The target here is the copper chaperone PCu(A)C from Alphaproteobacteria, one of a family of bacterial proteins that help deliver copper to cytochrome c oxidase. The binder is a nanobody, changed one round at a time, with each new mutant built on the best design so far, which we'll call the parent. Both the structures and the binding outcomes were computed from modelled complexes, not measured. Residues are numbered sequentially along each chain.

Target: MKILPKLLATLALLAFPPEADAHDSERHAGAIMIEKAWARKTSRTVSAAAYMSVKNTGHETDELLDAESPIARTTMIHRSYEEDGIMKMDHMEAIALSPGETVDFAPGGFHIMLMGLEKPLEKGDVFPVTLTFQHAGKVQVIVEVSGMMGPQ

Starting nanobody: QVQLVESGGGLVQAGGSLTLSCVASGRTSNTFLMGWFRQAPGKEREFVAAIDLSSGSTNYADSVKGRFTISRDDAKNTVYLQMNSLKPEETAVYYCAAFAHKNPRSPYGYDLYWGQGTQVTVSS

The two are predicted to dock like this:
């Protein structure tokens, strides 16, 4: 309700009934905070990686379950790591976030893999990514394309 | 095609407030995300805030959290940016942006539309 943000503060002294339907994602939507969403520019359209900081500011554990973007045909959550001098990648079906926990997506670690791009990413481009959480539901974030060295 | 018109910019003293408006017109039915960016002289454009037009979920740049609020009025196809406690370094041209699905039957592909911008000047 468009008046409710102000009235909810005013009604803090009143008991709210439990919500009777599946509005769980609406109650948790503000609990996920995404910061510093960026991607490197690319010269090709095969794939790109997006990075960000994901924080659960809520009081319940949540799980990041999926990622999607209209810029790519397929979007997946991956983890990179090095084993015996060889870089390897695992697909992540879920990433748990405890209350107050921050998970950093950074080069050499977790990333959002974007495959089958419409066009190469150029510095200054922006594109949306939708993250799907178990409790918070769908959270959209804007990714900014930086140069090869990343933001800053 | 979507047209975006910003308004509400102007001169304000540091610590003051402004409300920016962005009115969308044209073929707006496929628009799913709107937001604000800003560009100070000699600097790259930077993200400020965005709102998901379906869920109402919002996202903010770290530098403006707690001071800026993005909101919408779907009946008017308008998105607002309430800017409080303004700082001189927030002097910039503020641009509205809109993301629209390229094809309503497919999640793949999008169009990005920009407004012409509105000047915000924060004097010390």
């Amino acid at each position: 309700m468009k008046i409710l943000p102000k009235l909810l503060a005013t009604l803090a002294l009143l008991a709210f009934p439990p919500e009777a339907d599946a509005h769980d994602s609406e109650r948790h939507a503000g609990a996920i905070m995404i910061e510093k969403a960026w991607a490197r520019k690319t010269s090709r359209t095969v794939s790109a990686a997006a990075y960000m900081s994901v924080k659960n500011t809520g009081h319940e554990t949540d799980e990041l379950l999926d990622a999607e973007s209209p810029i790519a045909r397929t979007t997946m959550i991956h983890r990179s790591y090095e084993e015996d001098g060889i870089m390897k990648m695992d697909h992540m079906e879920a990433i748990a976030l405890s209350p107050g926990e921050t998970v950093d997506f950074a080069p050499g670690g977790f990333h959002i893999m974007l495959m089958g791009l419409e066009k190469p990413l150029e510095k200054g481009d922006v594109f949306p990514v939708t993250l799907t959480f178990q409790h918070a539901g769908k959270v959209q974030v804007i990714v900014e394309v930086s140069g090869m060295m990343g933001p800053q | 095609q979507v047209q975006l018109v910003e308004s509400g910019g102007g001169l304000v003293q540091a610590g003051g407030s402004l409300t920016l408006s962005c009115v969308a017109s044209g073929r707006t039915s496929n628009t799913f995300l709107m937001g604000w960016f800003r560009q100070a002289p000699g600097k790259e454009r930077e993200f400020v805030a965005a709102i998901d037009l379906s869920s109402g979920s919002t996202n903010y740049a770290d530098s403006v959290k707690g001071r800026f609020t993005i909101s919408r009025d779907d009946a008017k196809n308008t998105v607002y940016l309430q800017m409080n406690s303004l700082k001189p370094e927030e002097t910039a041209v503020y641009y509205c942006a809109a993301f629209a699905h390229k094809n309503p039957r497919s999640p793949y592909g999008y169009d990005l539309y920009w407004g012409q911008g509105t000047q915000v000047t924060v004097s010390s």

In the starting model, the nanobody sat against target strands containing E35, V126 to P128 and K138 to E144, and against loops around P70 to A72 and G116 to E118. CDR3 did much of the work. Binder F99 packed on V126, F127, P128 and I142. Binder Y108 lay against I71, A72, R73 and E118, and its side chain hydrogen-bonded to the backbone of G116 and E118. Y110 covered P70, I71, F127 and P128. From the other loops, L33 and D52 both met target Q140, one by packing and the other through a hydrogen bond.

Binding-wise, the mutant with L to F at position 33 (CDR1) and F to I at position 99 (CDR3) was predicted to be badly impaired. L33 had packed on target Q140, and F99 on the greasy group of V126, F127, P128 and I142. The model gave no trustworthy placement for the new side chains. Isoleucine is smaller than phenylalanine and has no ring, so it may have filled that group less well, but the two mutations weren't separated. The parent stayed as it was.

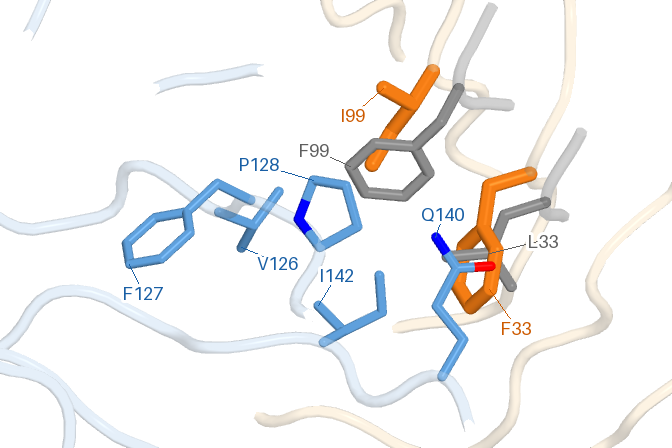
L to F at position 33 and F to I at position 99, with the old side chains gray, the new ones orange and target residues, including V126, P128, Q140 and I142, blue. Dashes in these pictures mark polar contacts in a single prediction; the description keeps to bonds found in a majority of the models.

As a result of F to R at position 32 (CDR1) and F to L at position 99, predicted affinity decreased sharply. F32 had packed on target P128, beside the surface covered by F99. The new contacts couldn't be read with confidence. One plausible reason is that arginine brought a charge to a spot where a nonpolar ring had been, though leucine at 99 could equally have contributed. The parent was kept.

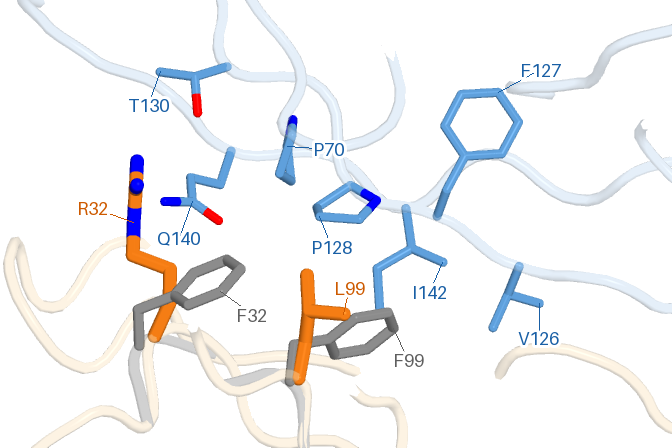
F to R at position 32 and F to L at position 99, laid onto the parent's pose, near target V126, F127, P128 and I142.

Against the target, the mutant with D to R at position 52 (CDR2) and Y to E at position 108 (CDR3) was predicted to perform far worse than the parent. D52 had hydrogen-bonded to target Q140, while Y108 had packed across I71, A72, R73 and E118. No reliable new pose emerged. Glutamate would have carried a negative charge towards the target's own E118, which may have hurt. The parent remained in place.

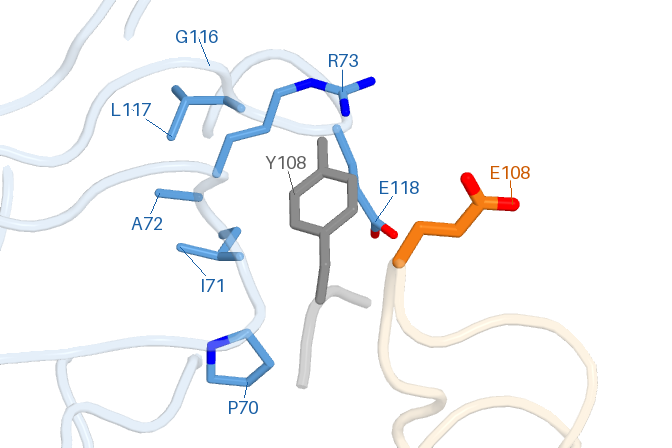
Y to E at position 108, laid onto the parent's pose, near target I71, A72, R73 and E118.

After L to Y at position 33 and Y to R at position 108, the binder was predicted to hold on to the target much more loosely than the parent did. The parent's L33 packed on target Q140, and its Y108 combined ring packing with hydrogen bonds to the backbone of G116 and E118. What replaced those contacts is unclear, because the modelled position wasn't dependable, so the contacts can't say which mutation did the harm. Neither was carried forward.

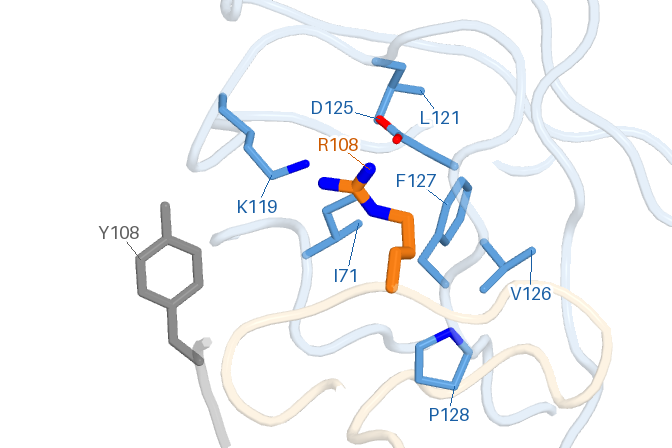
Y to R at position 108, laid onto the parent's pose, with target I71, V126, F127 and P128 among the residues drawn.

With Y to H at position 108 and Y to K at position 110 (also CDR3), the overall complex seemed far more loosely bound in the prediction. Y110 had packed on target P70, I71, F127 and P128, with a side-chain hydrogen bond to the backbone of V126. The replacement contacts were too uncertain to describe. Lysine's charge probably suited those mostly nonpolar neighbours poorly, but histidine changed at the same time. The parent was unchanged.

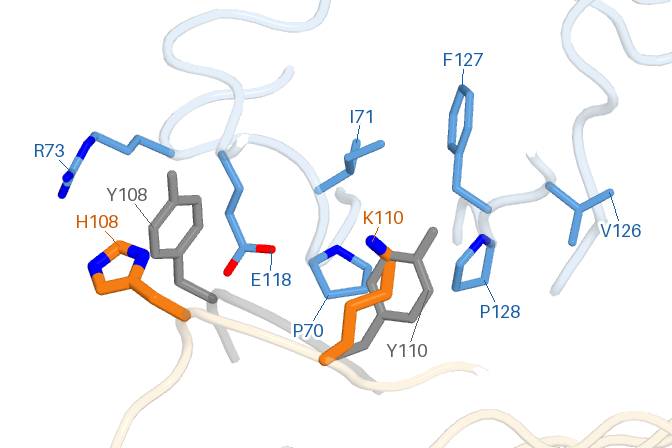
Y to H at position 108 and Y to K at position 110, laid onto the parent's pose, near target P70, I71, E118, F127 and P128.

It seems that the mutant with Y to K at position 108 alone would bind the target more strongly than the parent, according to the prediction. That is surprising locally: K108 only grazed target S69 and A72, giving up the tyrosine's packing and hydrogen bonds. Elsewhere, binder S54 gained a hydrogen bond to Q140 and K65 packed on E35, but G109 lost its backbone pairing with P70 and Y110 its bond to V126. The contacts don't settle why the balance was favourable. This mutant became the parent.

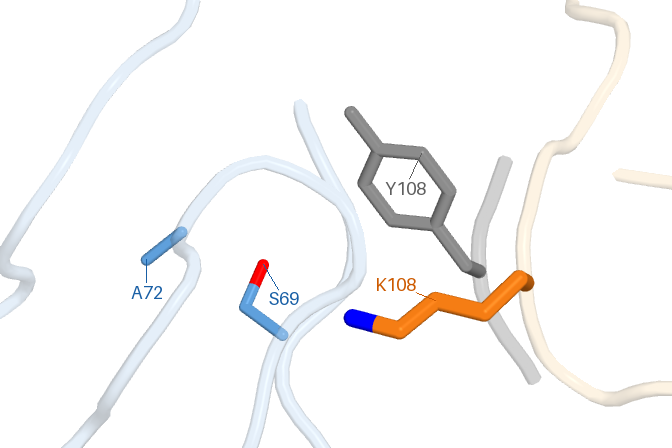
Y to K at position 108, with the old binder laid onto the new pose, near target S69 and A72.

Binding-wise, the mutant with K to F at position 108 and Y to F at position 110 was predicted to be improved. F108 packed on target I71, A72, R73, L117 and E118, where the lysine had made only light contact. F110 kept the tyrosine's packing on P70, I71, F127 and P128. The pose shifted too: binder K102 formed a salt bridge with E118, and G109 regained its backbone pairing with P70. The broader nonpolar contact at 108 is a likely contributor, though the mutations came together. Both were carried forward in the new parent.

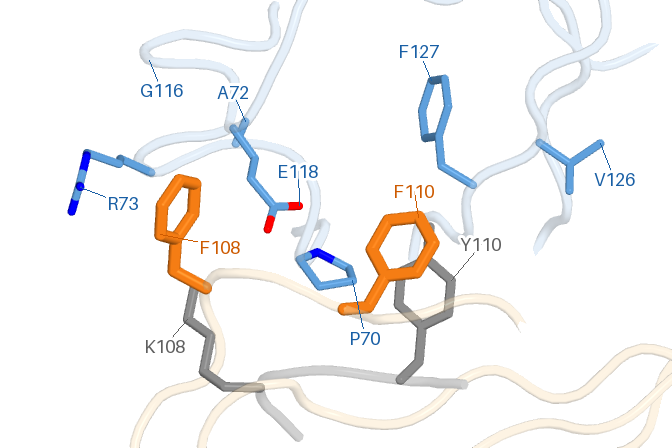
K to F at position 108 and Y to F at position 110, near target P70, A72, R73, E118 and F127.

As a result of P to Y at position 107 and G to N at position 109, both in CDR3, predicted affinity decreased sharply. Y107 touched target P70 as lightly as the proline had. N109 lost the glycine's backbone hydrogen bonding with P70, and as the pose moved, K102 lost its salt bridge with E118. Asparagine's added bulk may have disturbed a tight spot, but the tyrosine next door could have done so too. The parent stood.

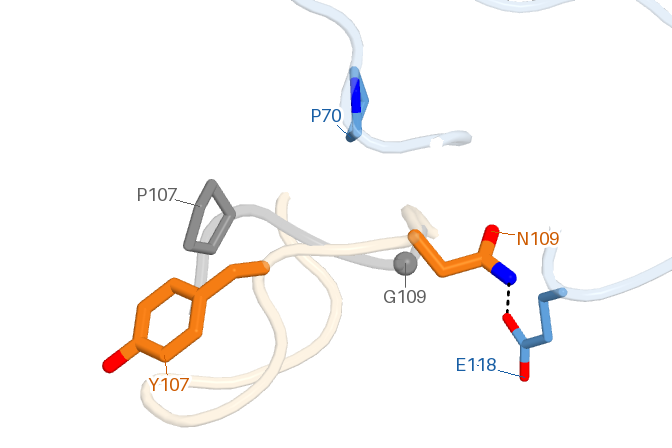
P to Y at position 107 and G to N at position 109, near target P70 and E118.

Against the target, the mutant with K to R at position 102 (CDR3) and F to I at position 108 was predicted to perform worse than the parent. R102 kept the salt bridge with target E118, as its matching charge would allow. I108, however, packed only on E118, leaving behind I71, A72, R73 and L117. The smaller, ringless side chain probably covered less of the loop surface. The parent was retained.

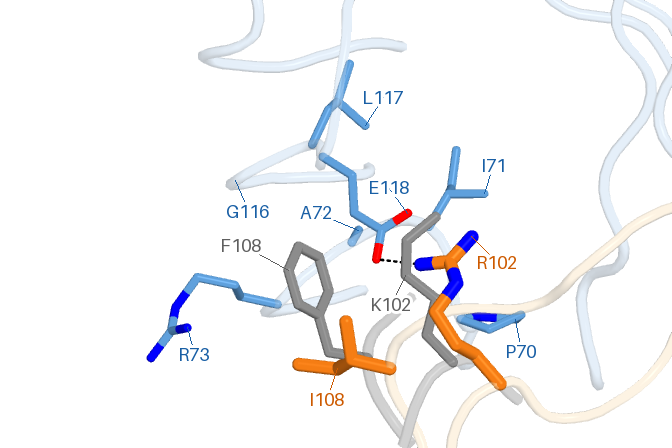
K to R at position 102 and F to I at position 108, near target I71, A72, R73, L117 and E118.

After N to L at position 59 (CDR2) and K to S at position 102, the binder was predicted to hold on to the target much more loosely than the parent did. N59 had lightly touched target Q140, V141 and I142, and K102 had paired with E118. The new arrangement couldn't be modelled with confidence. Uncharged serine can't form that salt bridge, which may be part of the cost, with leucine's share unknown. The parent stayed put.

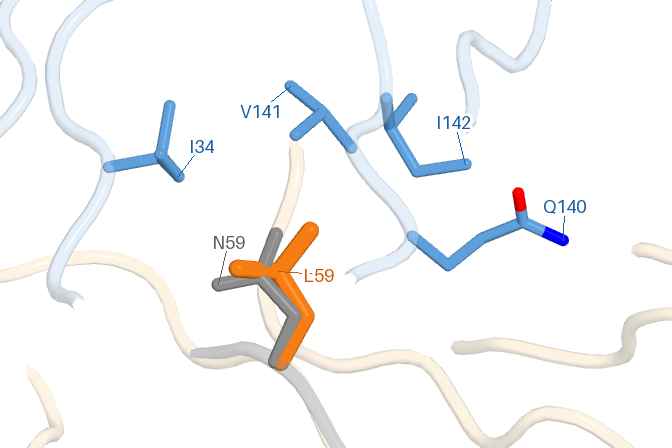
N to L at position 59, laid onto the parent's pose, near target I34, Q140, V141 and I142.

With F to L at position 108 as the only mutation, the overall complex seemed more loosely bound in the prediction. L108 just brushed target P70 and A72, and K102 lost its contact with E118. Extra packing on Q140 by binder F32 and D52 didn't make up for this. Leucine is nonpolar too, so the likely shortfall was the phenylalanine's larger, aromatic surface. The parent was kept.

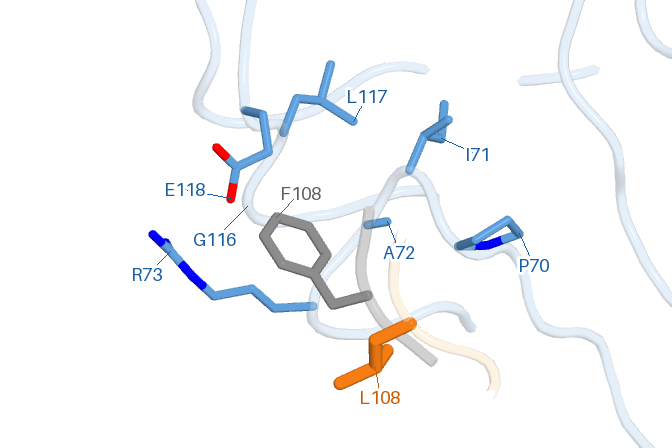
F to L at position 108, near target I71, A72, R73, L117 and E118.

It seems that the mutant with F to M at position 110 and L to P at position 112 (CDR3) would bind the target about as strongly as the parent, by prediction. M110 packed on the same four target residues, P70, I71, F127 and P128, probably because it is also sizeable and nonpolar. L112 had only skimmed V126, and P112 made no steady contact. With no clear gain, neither mutation was carried forward.

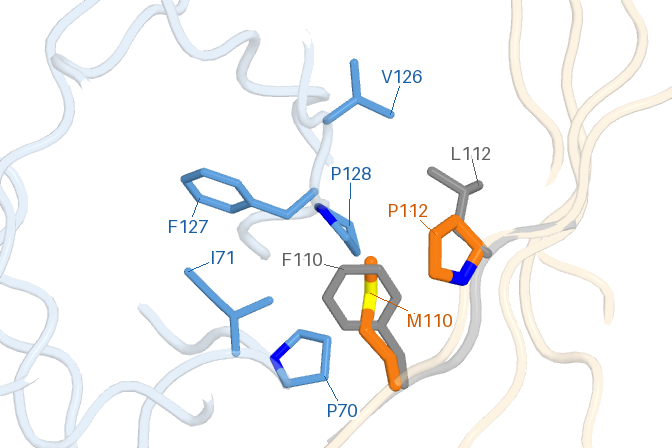
F to M at position 110 and L to P at position 112, near target P70, I71, V126, F127 and P128.

Binding-wise, the mutant with F to S at position 108 was predicted to be badly impaired. S108 made only slight contact with target P70, the pose shifted, and K102 again lost its salt bridge with E118. Serine is small and polar, so it probably couldn't replace the ring's nonpolar packing on the loops. The parent did not change.

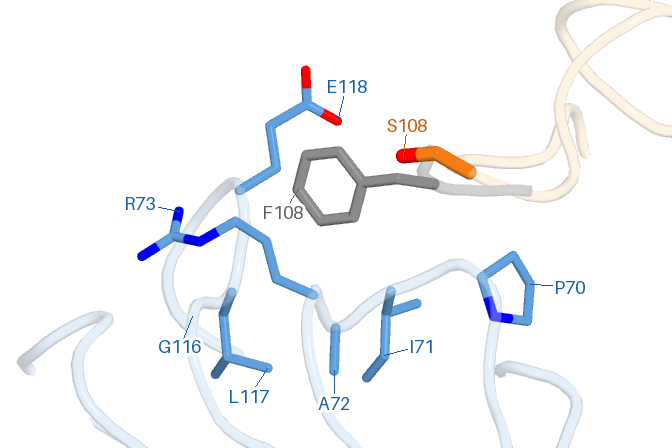
F to S at position 108, near target P70, I71, A72, R73, L117 and E118.

As a result of L to F at position 33 and P to L at position 107, predicted affinity decreased. F33 still packed on target Q140 but traded P128 for I142, while L107 touched E68 and P70 only lightly. Phenylalanine's extra bulk may have fitted poorly here, though the change at 107 clouds the reading. The parent held its place.

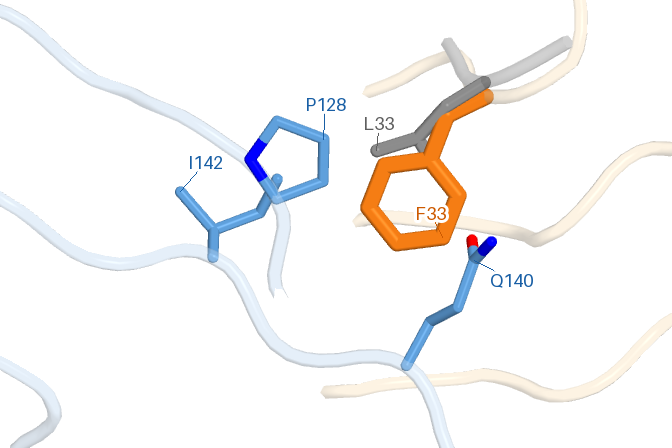
L to F at position 33, near target P128, Q140 and I142.

Against the target, the mutant with L to I at position 33 and D to N at position 52 was predicted to perform better than the parent. I33 packed on target P128 and Q140 just as the leucine had, and N52 kept the hydrogen bond to Q140. Asparagine is close to aspartate in size but has no charge, which may have suited this spot, although the two mutations weren't tested apart. Both were carried forward.

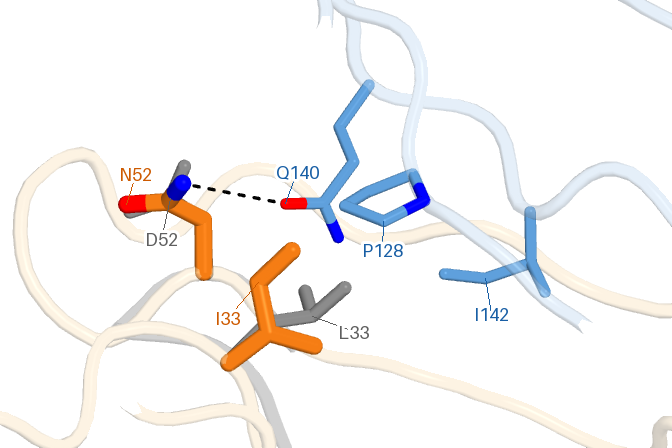
L to I at position 33 and D to N at position 52, near target P128, Q140 and I142.

That mutant was the best of the series, and was predicted to bind far better than the starting nanobody. It differs from it at four positions: I33, N52, F108 and F110.

Final nanobody: QVQLVESGGGLVQAGGSLTLSCVASGRTSNTFIMGWFRQAPGKEREFVAAINLSSGSTNYADSVKGRFTISRDDAKNTVYLQMNSLKPEETAVYYCAAFAHKNPRSPFGFDLYWGQGTQVTVSS

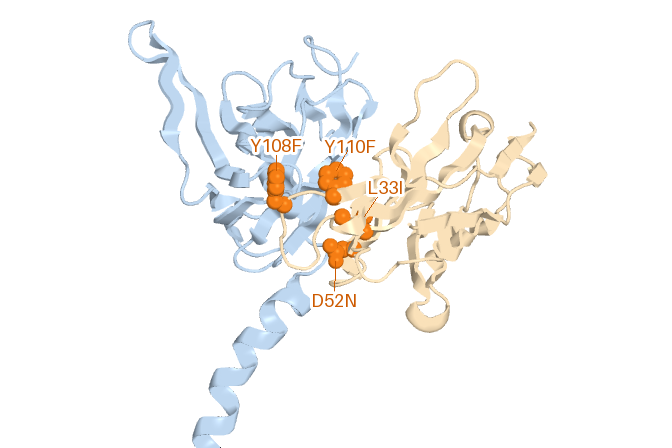
The whole final complex, with the target pale blue, the binder pale orange and the side chains that differ from the start shown as orange spheres.

What does this target want from a binder? The predictions favor a broad nonpolar CDR3 surface, framed by a few polar contacts. Position 108 gives the clearest lesson: with the final CDR3 around it, phenylalanine beat leucine and serine in single swaps, so a large ring against I71, A72, R73 and L117 looks valuable. The rule isn't simply "any aromatic", since lysine had earlier outdone tyrosine there. Position 110 appears to want a sizeable nonpolar side chain over P70, I71, F127 and P128; phenylalanine served, and methionine held level alongside a second change. Phenylalanine at 99 looks worth keeping, though isoleucine and leucine were tried there only with other mutations.

Around that core, the predictions favor leucine or isoleucine at 33, a small polar residue at 52 that can reach Q140, and a positive charge at 102 facing E118. Glycine at 109 seems a sensible choice beside P70. Bulky aromatics at 33, arginine at 52, serine at 102 and asparagine at 109 all appeared in weaker mutants, but always with a partner, so treat them as cautions, not proven faults. The safest thing to avoid is shrinking the side chain at 108.